A binder at this site has to cover aromatic and aliphatic side chains while also accommodating the positive charges beside them. Nonpolar groups shed water readily, whereas charged groups do so at a cost. The target is acetone carboxylase from Micrococcales, possibly a single domain of it. All structures and binding effects described here are predictions, and none has been measured.

Target sequence: MSVRAQEQLVCSAKGCRATATRGVVWRNPRLHTADRRKVWLACAEHEQHLAAFVQLRGFLLEVVDVDELGAGDG

Starting binder, a nanobody (VHH) of 118 residues: QVQLVESGGGLVQPGGSLRLSCAASGFTISDYDMTWVRQAPGKGPEWIAVIDEEGDTYRTDSTKGRFTISRDNAKNTLYLQMTSLKPEDTALYYCAKIDLGRGFREYRGPGTQVTVSS

The predicted pose of the binder on its target:
């Protein structure tokens, strides 16, 4: 990710404008190949809410700090 | 114009049962992930159950199989059947439409209160 794209990482929760600190990494096995890594950015307040949803659906891969996200993530 | 209106909550004794309803308008519930969420005082929201577009259901282990999500597509209505209720189930229960097309988008109703007390 470029420094410019990361300058203001914003939480993905609807209506939230807080700075994201974590990436919720997930994949829908019915739609995506095994190497797909979709990312929802999350602030501290919404991290558990977003992660718990994809975990319930069986989509969760991992939760990482935003600075650990790779080029293939997203 | 997305609107969700929950009903069926109230005061119930431990061991009792309730069926919550969520009447939806402005969209077709079978086109989205539909979910029940609860929030107890001083706690964060907790996902209870989801029913997806195909009608498959997913539920939290924390309720130990006591709660079942379902829907009636003809009535555009979502349900939560709750059994063997416990004081720790006391919470505001709301339904939500989840749209995954452009990030995480949650549209929720105002909720219905469930109070489990002797």
């Amino acid at each position: 990710m470029s420094v410019r794209a990361q300058e203001q990482l914003v939480c993905s929760a609807k209506g939230c404008r807080a700075t994201a600190t974590r990436g919720v990494v997930w994949r829908n096995p019915r739609l995506h190949t095994a190497d797909r890594r979709k990312v929802w950015l999350a602030c501290a307040e919404h991290e558990q809410h977003l992660a718990a949803f994809v975990q319930l659906r069986g989509f969760l891969l991992e939760v990482v700090d935003v600075d650990e996200l790779g080029a293939g993530d997203g | 114009q997305v609107q969700l209106v929950e009903s069926g909550g109230g005061l119930v004794q431990p061991g009792g049962s309730l069926r919550l309803s969520c009447a939806a308008s402005g969209f077709t519930i079978s086109d989205y992930d539909m979910t029940w969420v609860r929030q107890a005082p001083g706690k964060g929201p907790e996902w209870i159950a989801v029913i997806d577009e195909e009608g498959d259901t997913y539920r939290t282990d924390s309720t130990k199989g006591r709660f079942t999500i379902s829907r009636d597509n003809a009535k555009n209505t979502l349900y939560l059947q709750m059994t063997s209720l416990k004081p720790e189930d006391t919470a505001l229960y709301y339904c939500a439409k989840i749209d995954l097309g452009r990030g995480f988008r949650e549209y929720r109703g105002p909720g219905t209160q469930v109070t489990v007390s002797s």

Numbering runs sequentially along each chain and follows no antibody scheme. Initially, the binder's CDR1 and CDR2 carboxylates face target Arg30 and Arg57, its framework Trp47 lies against the helix carrying target His49 and Phe53, and its CDR3 reaches target Trp40 and Lys14. Each mutant is compared with the parent sequence, meaning the best design so far, and only an improvement is carried forward.

For Phe104 to Ile in CDR3, the predicted binding outlook is neutral. Isoleucine keeps the ring's contacts with target Trp40, Leu50 and Phe53 but misses His49. Binder Tyr107 leaves target Lys14, while the loop backbone gains hydrogen bonds to target Trp40, Ser12 and Lys14. These changes may offset one another, and phenylalanine stays.

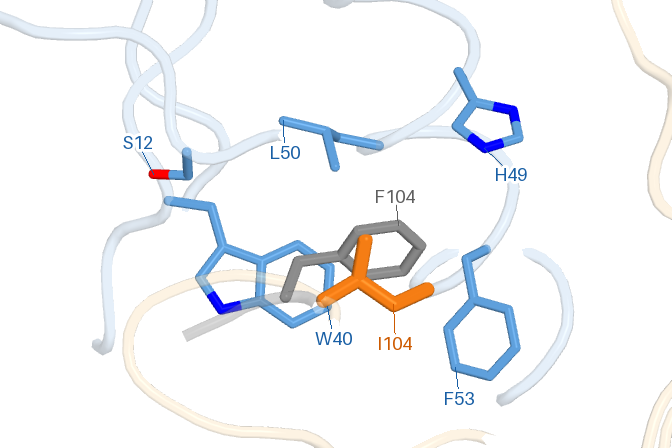
Phe104 to Ile, with the old side chain gray, the new one orange, and target Ser12, Trp40, His49, Leu50 and Phe53 blue. These views use one predicted model apiece and draw its polar contacts as dashes; the discussion ignores those that don't recur across predictions.

Changing Leu100 to Met in CDR3 tightens the binder's modelled hold. Leucine touches target Trp40 and Phe53, and methionine extends this to Trp26 and Phe59. Its longer, unbranched chain probably threads further into the aromatic cluster. Binder Arg105 also settles against target Lys14. This mutant becomes the parent sequence.

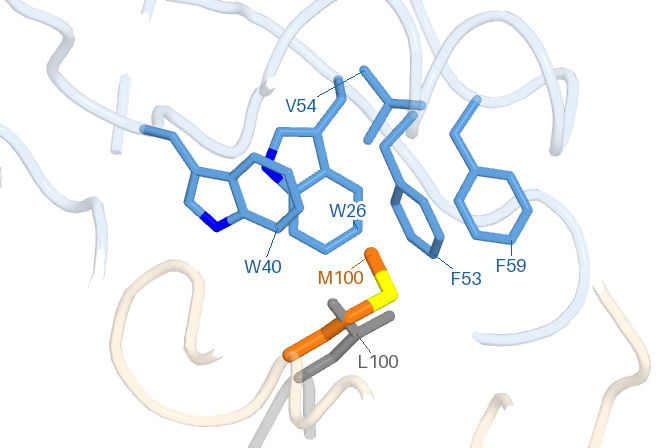
Leu100 to Met among target Trp26, Trp40, Phe53, Val54 and Phe59.

The takeaway for Gly103 to Lys in CDR3 is that predicted binding improves. Glycine only grazes target Ser12 and Trp40, whereas lysine rests on Ser12 and hydrogen-bonds to the Cys11 backbone. The backbone of binder Gly101 gains a hydrogen bond to target Trp40, although binder Phe104 leaves target His49. Better anchoring of the loop may explain the gain, and Lys103 is kept.

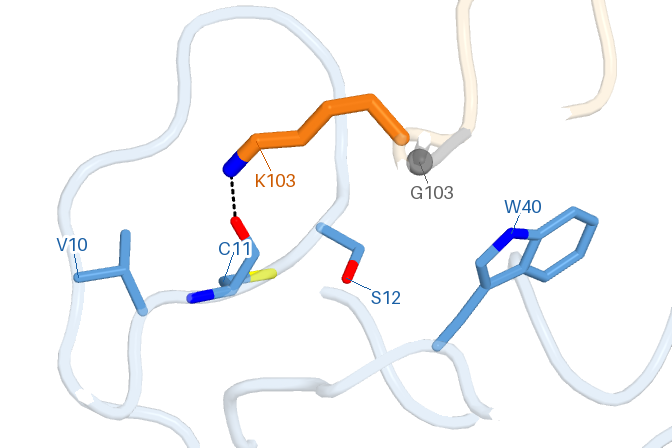
Gly103 to Lys beside target Val10, Cys11, Ser12 and Trp40.

Introduced into the binder, Phe104 to Pro lowers the computed affinity. In the current parent sequence, the Phe104 backbone hydrogen-bonds to the backbones of target Ser12 and Lys14. Proline, which has no amide hydrogen, loses these bonds and the Phe53 contact, though it touches Ser12, Trp40 and Leu50. Other contacts shift too, with binder Lys103 releasing target Cys11, which suggests a distorted loop.

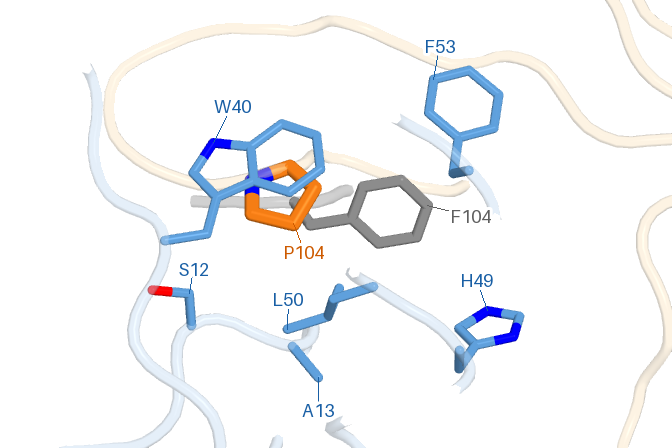
Phe104 to Pro with target Ser12, Trp40, Leu50 and Phe53.

The Phe104 to Trp mutant is expected to bind more loosely than the parent sequence. Tryptophan preserves the backbone bonds and the packing on target Trp40, Leu50 and Phe53, and adds Ala13. The contacts do not explain the loss, though the larger ring may fit with some strain.

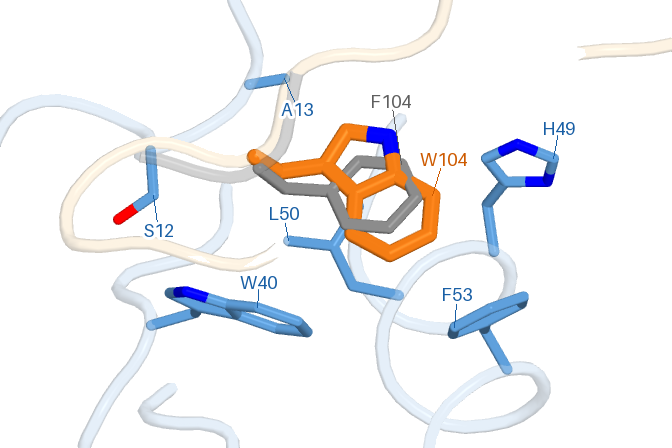
Phe104 to Trp with target Ala13, Trp40, Leu50 and Phe53.

Relative to the parent sequence, Asp52 to Leu in CDR2 greatly weakens the predicted association. Aspartate forms salt bridges with target Arg30 and Arg57, which a hydrocarbon side chain cannot do. The mutant cannot be placed reliably on the target, so its contacts are unknown, but lost charge pairing is a plausible cause.

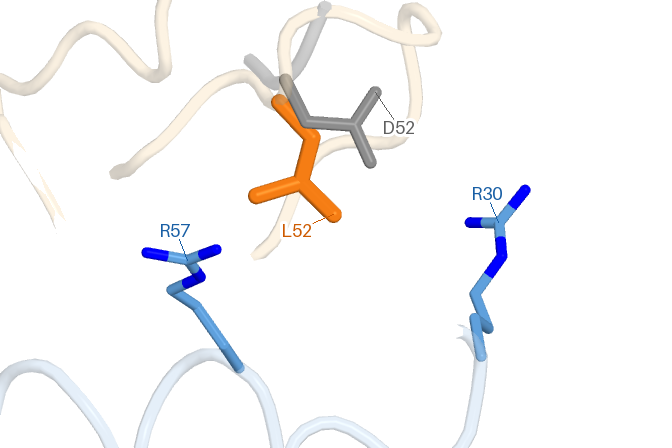
Asp52 to Leu near target Arg30 and Arg57.

For Arg105 to Asp in CDR3, the computed binding outlook is positive. Arginine lies against target Lys14, bringing like charges together. Aspartate keeps the contact and adds a salt bridge, which apparently outweighs the loss of binder Tyr107's contact with the same lysine. Asp105 joins Met100 and Lys103 in the parent sequence.

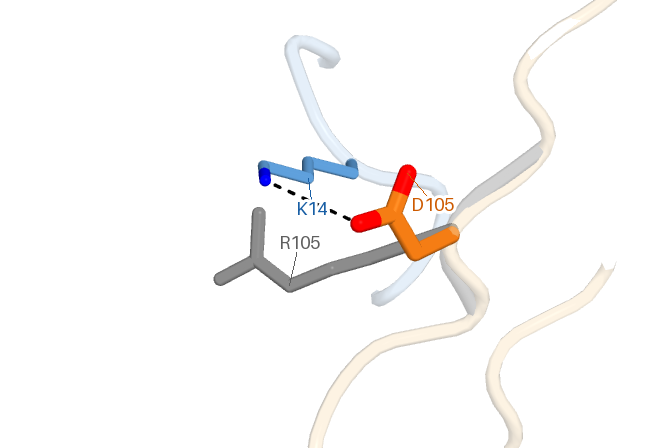
Arg105 to Asp next to target Lys14.

Changing Gly101 to Tyr in CDR3 loosens the predicted hold. The glycine backbone hydrogen-bonds to target Trp40, while tyrosine makes no lasting contact with the target. Glycine can adopt backbone angles that other residues resist, and this bond may depend on that freedom.

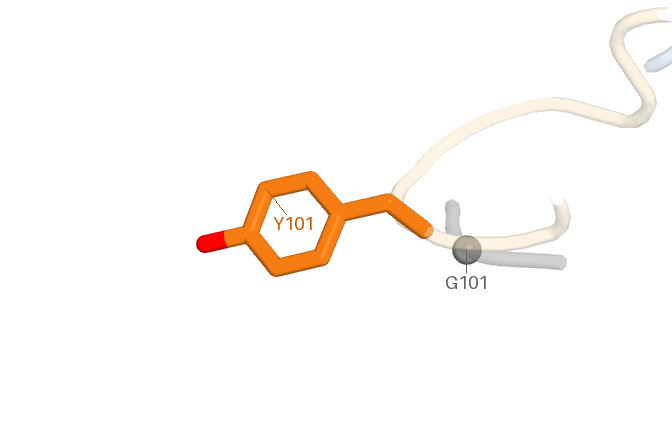
Gly101 to Tyr, with no target residue near enough to be drawn.

With Val50 to Glu in CDR2, modelled binding deteriorates sharply. Valine sits against target Phe53, Leu56 and Arg57. Glutamate gains a salt bridge to Arg57, but both it and binder Tyr58 lose touch with target Leu56. The new ion pair probably cannot repay the lost packing and the cost of burying a charge beside Phe53.

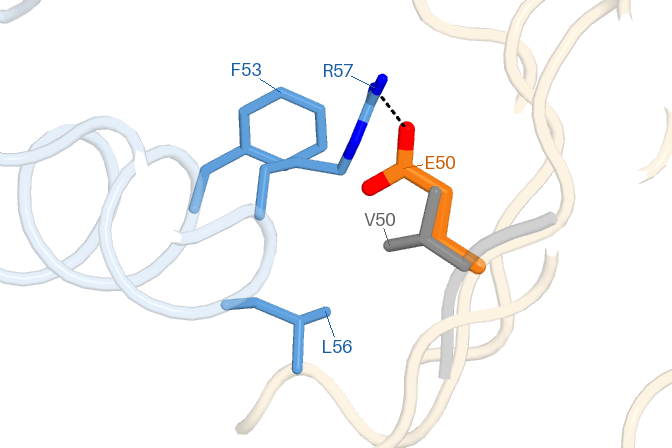
Val50 to Glu against target Phe53, Leu56 and Arg57.

Introducing Phe104 to His severely compromises the predicted affinity. Histidine still meets target Trp40, Leu50 and Phe53 and keeps the backbone bond to Ser12, but loses the one to Lys14. Since proline gives up more contacts at less cost, the likelier problem is a polar ring in a nonpolar pocket.

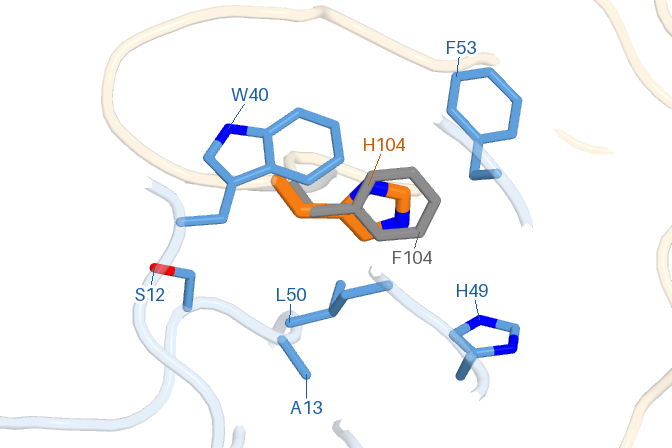
Phe104 to His with target Ser12, Trp40, Leu50 and Phe53.

The Asp33 to Tyr mutant, in CDR1, is predicted to bind less tightly than the parent sequence. Tyrosine still touches target Phe53 and Arg57 but cannot reproduce the salt bridge to the arginine. Binder Tyr58 trades its contact with target Leu56 for a hydrogen bond to Arg57, which seems insufficient compensation.

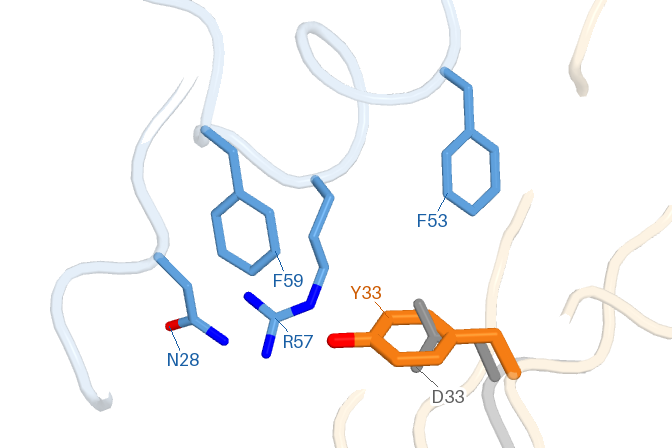
Asp33 to Tyr near target Asn28, Phe53, Arg57 and Phe59.

Compared with the parent sequence, Arg102 to Asp in CDR3 leaves the computed association about the same. Both residues only brush target Ser12 and Trp40, and aspartate comes near Lys38 without forming a salt bridge. The side chain is probably too peripheral for its charge to matter.

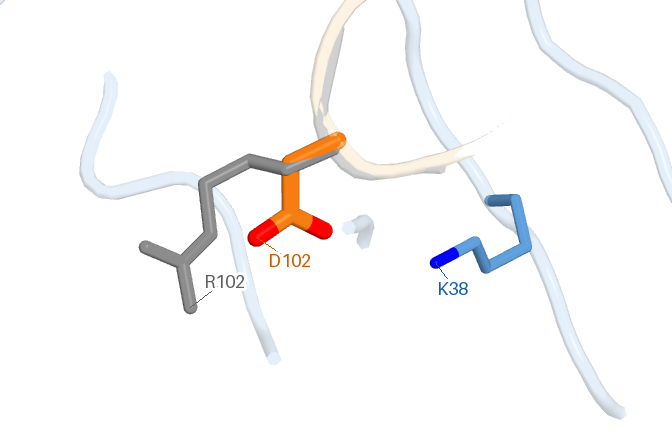
Arg102 to Asp near target Lys38.

The modelled binding outlook for Asp56 to Gly in CDR2 is neutral. A salt bridge to target Arg30 disappears, and glycine offers no stable contact in its place. The bridge may be redundant because binder Asp52 and Glu54 also pair with that arginine.

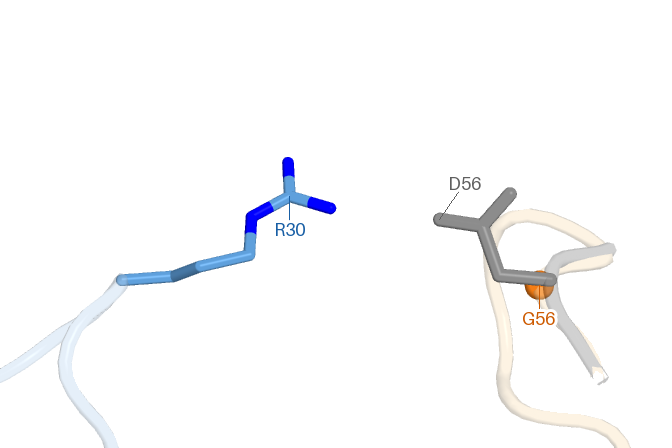
Asp56 to Gly beside target Arg30.

Changing Arg59 to Ile in CDR2 makes the predicted hold neither tighter nor looser. Either side chain only skims target Leu56, so the added hydrophobicity presumably has little surface to cover.

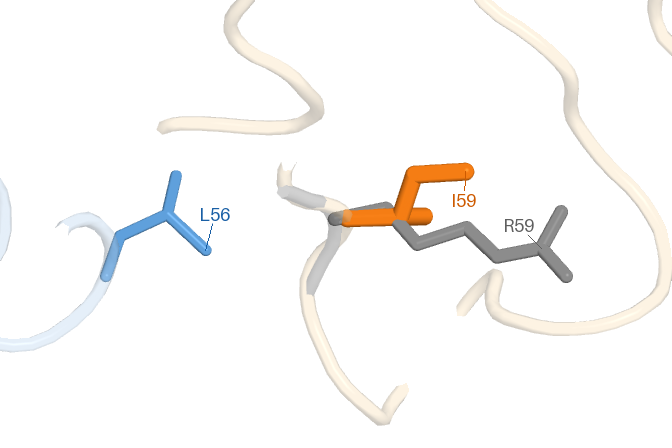
Arg59 to Ile near target Leu56.

The takeaway for Asp33 to Leu is that computed binding deteriorates. Leucine lies against target Phe53 and Arg57, but the salt bridge is gone. Aromatic and aliphatic replacements both fall short, which points to the negative charge as the useful feature.

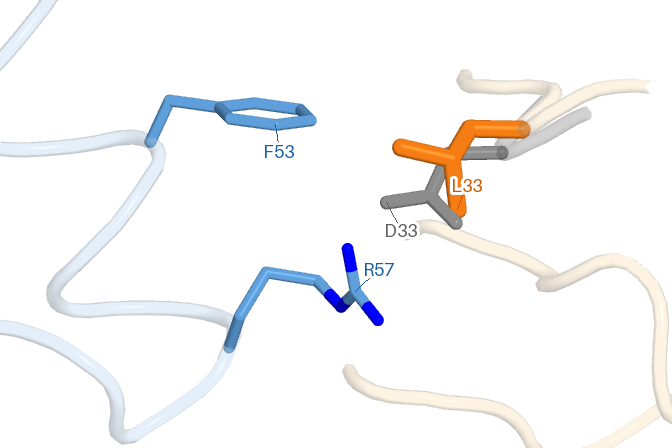
Asp33 to Leu against target Phe53 and Arg57.

Introduced into the binder, Arg59 to Met conserves the predicted affinity. Like arginine, methionine hardly reaches target Leu56. Binder Thr35 and Thr60 pick up contacts with target Phe53 and Leu56, respectively, to no evident benefit.

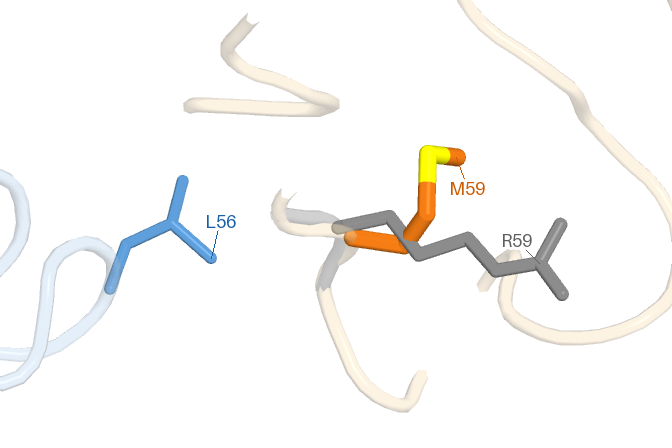
Arg59 to Met near target Leu56.

The Arg59 to Leu mutant is expected to bind on par with the parent sequence. Contact from this position to target Leu56 remains marginal, and binder Thr60 again settles against that residue without altering the outcome.

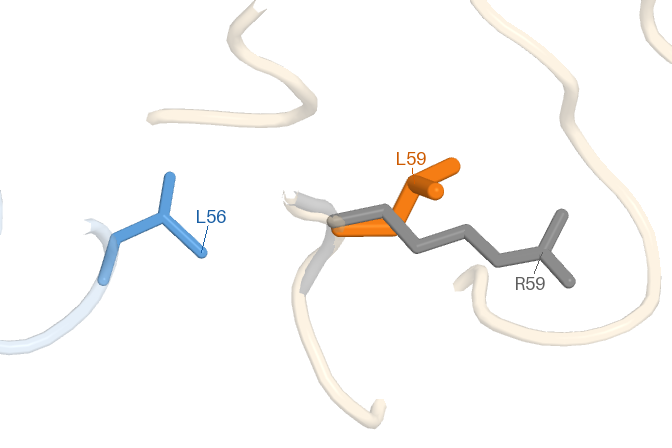
Arg59 to Leu near target Leu56.

Relative to the parent sequence, Glu54 to Gly in CDR2 does not appreciably alter the modelled association. Its salt bridge to target Arg30 is lost, and glycine finds no steady partner. As at binder position 56, the remaining carboxylates probably suffice.

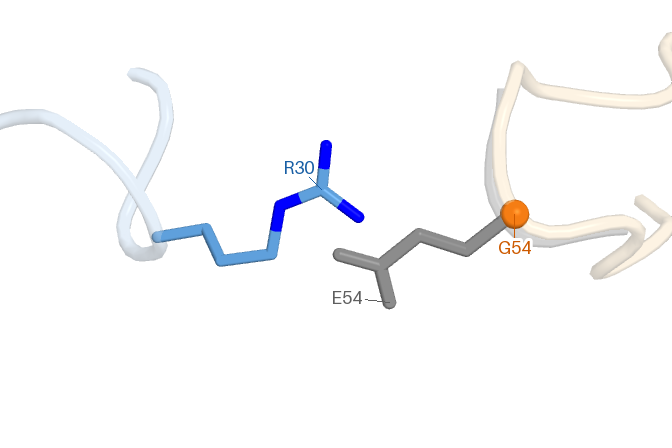
Glu54 to Gly beside target Arg30.

For Arg59 to Tyr, the predicted binding outlook is neutral. The ring makes the same glancing contact with target Leu56 as arginine does, consistent with a position at the rim of the interface.

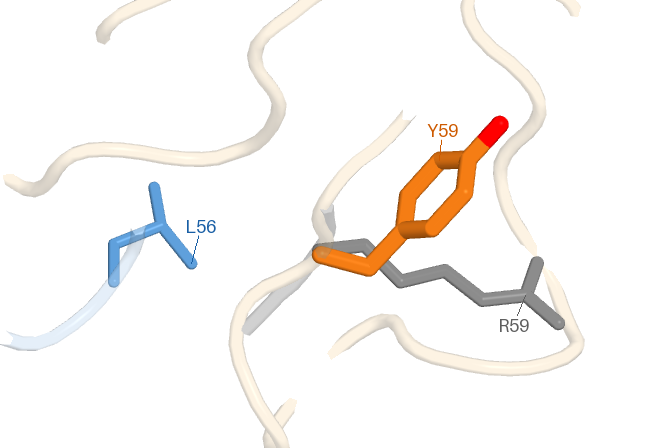
Arg59 to Tyr near target Leu56.

The best design overall carries the mutations Leu100 to Met, Gly103 to Lys and Arg105 to Asp, all in CDR3. It is predicted to bind far better than the starting nanobody, and its interface is modelled with confidence.

Final sequence: QVQLVESGGGLVQPGGSLRLSCAASGFTISDYDMTWVRQAPGKGPEWIAVIDEEGDTYRTDSTKGRFTISRDNAKNTLYLQMTSLKPEDTALYYCAKIDMGRKFDEYRGPGTQVTVSS

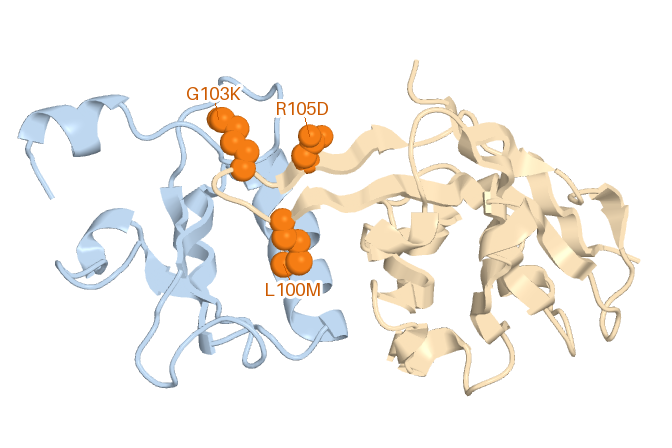
The final complex, with the target pale blue, the binder pale orange and the side chains that differ from the start as orange spheres.

The predictions favor a binder that covers target Trp40 and Phe53 with nonpolar side chains and meets the surrounding positive charges with carboxylates. Binder Trp47, Val50, Ile98, Met100 and Phe104 form the core, although Trp47 and Ile98 are not varied here. Position 100 benefits from the reach of methionine. Position 104 suits a nonpolar residue of moderate size, with isoleucine matching phenylalanine in the starting background.

Around this core, the favored charge pairs are binder Asp33 with target Arg57, binder Asp52 with target Arg30 and Arg57, and binder Asp105 with target Lys14. In CDR3, Gly101 is worth keeping, as is Lys103 against target Ser12, although its hydrogen bond to target Cys11 is absent from the final model. Binder positions 54, 56, 59 and 102 tolerate the single mutations tried, but removing Glu54 and Asp56 together is untested.

The predictions argue most strongly against replacing the binder's carboxylate at 52 with a hydrocarbon, burying one at 50, or placing a polar ring at 104. They also disfavor proline or tryptophan at 104, a bulky residue at 101 and an uncharged one at 33.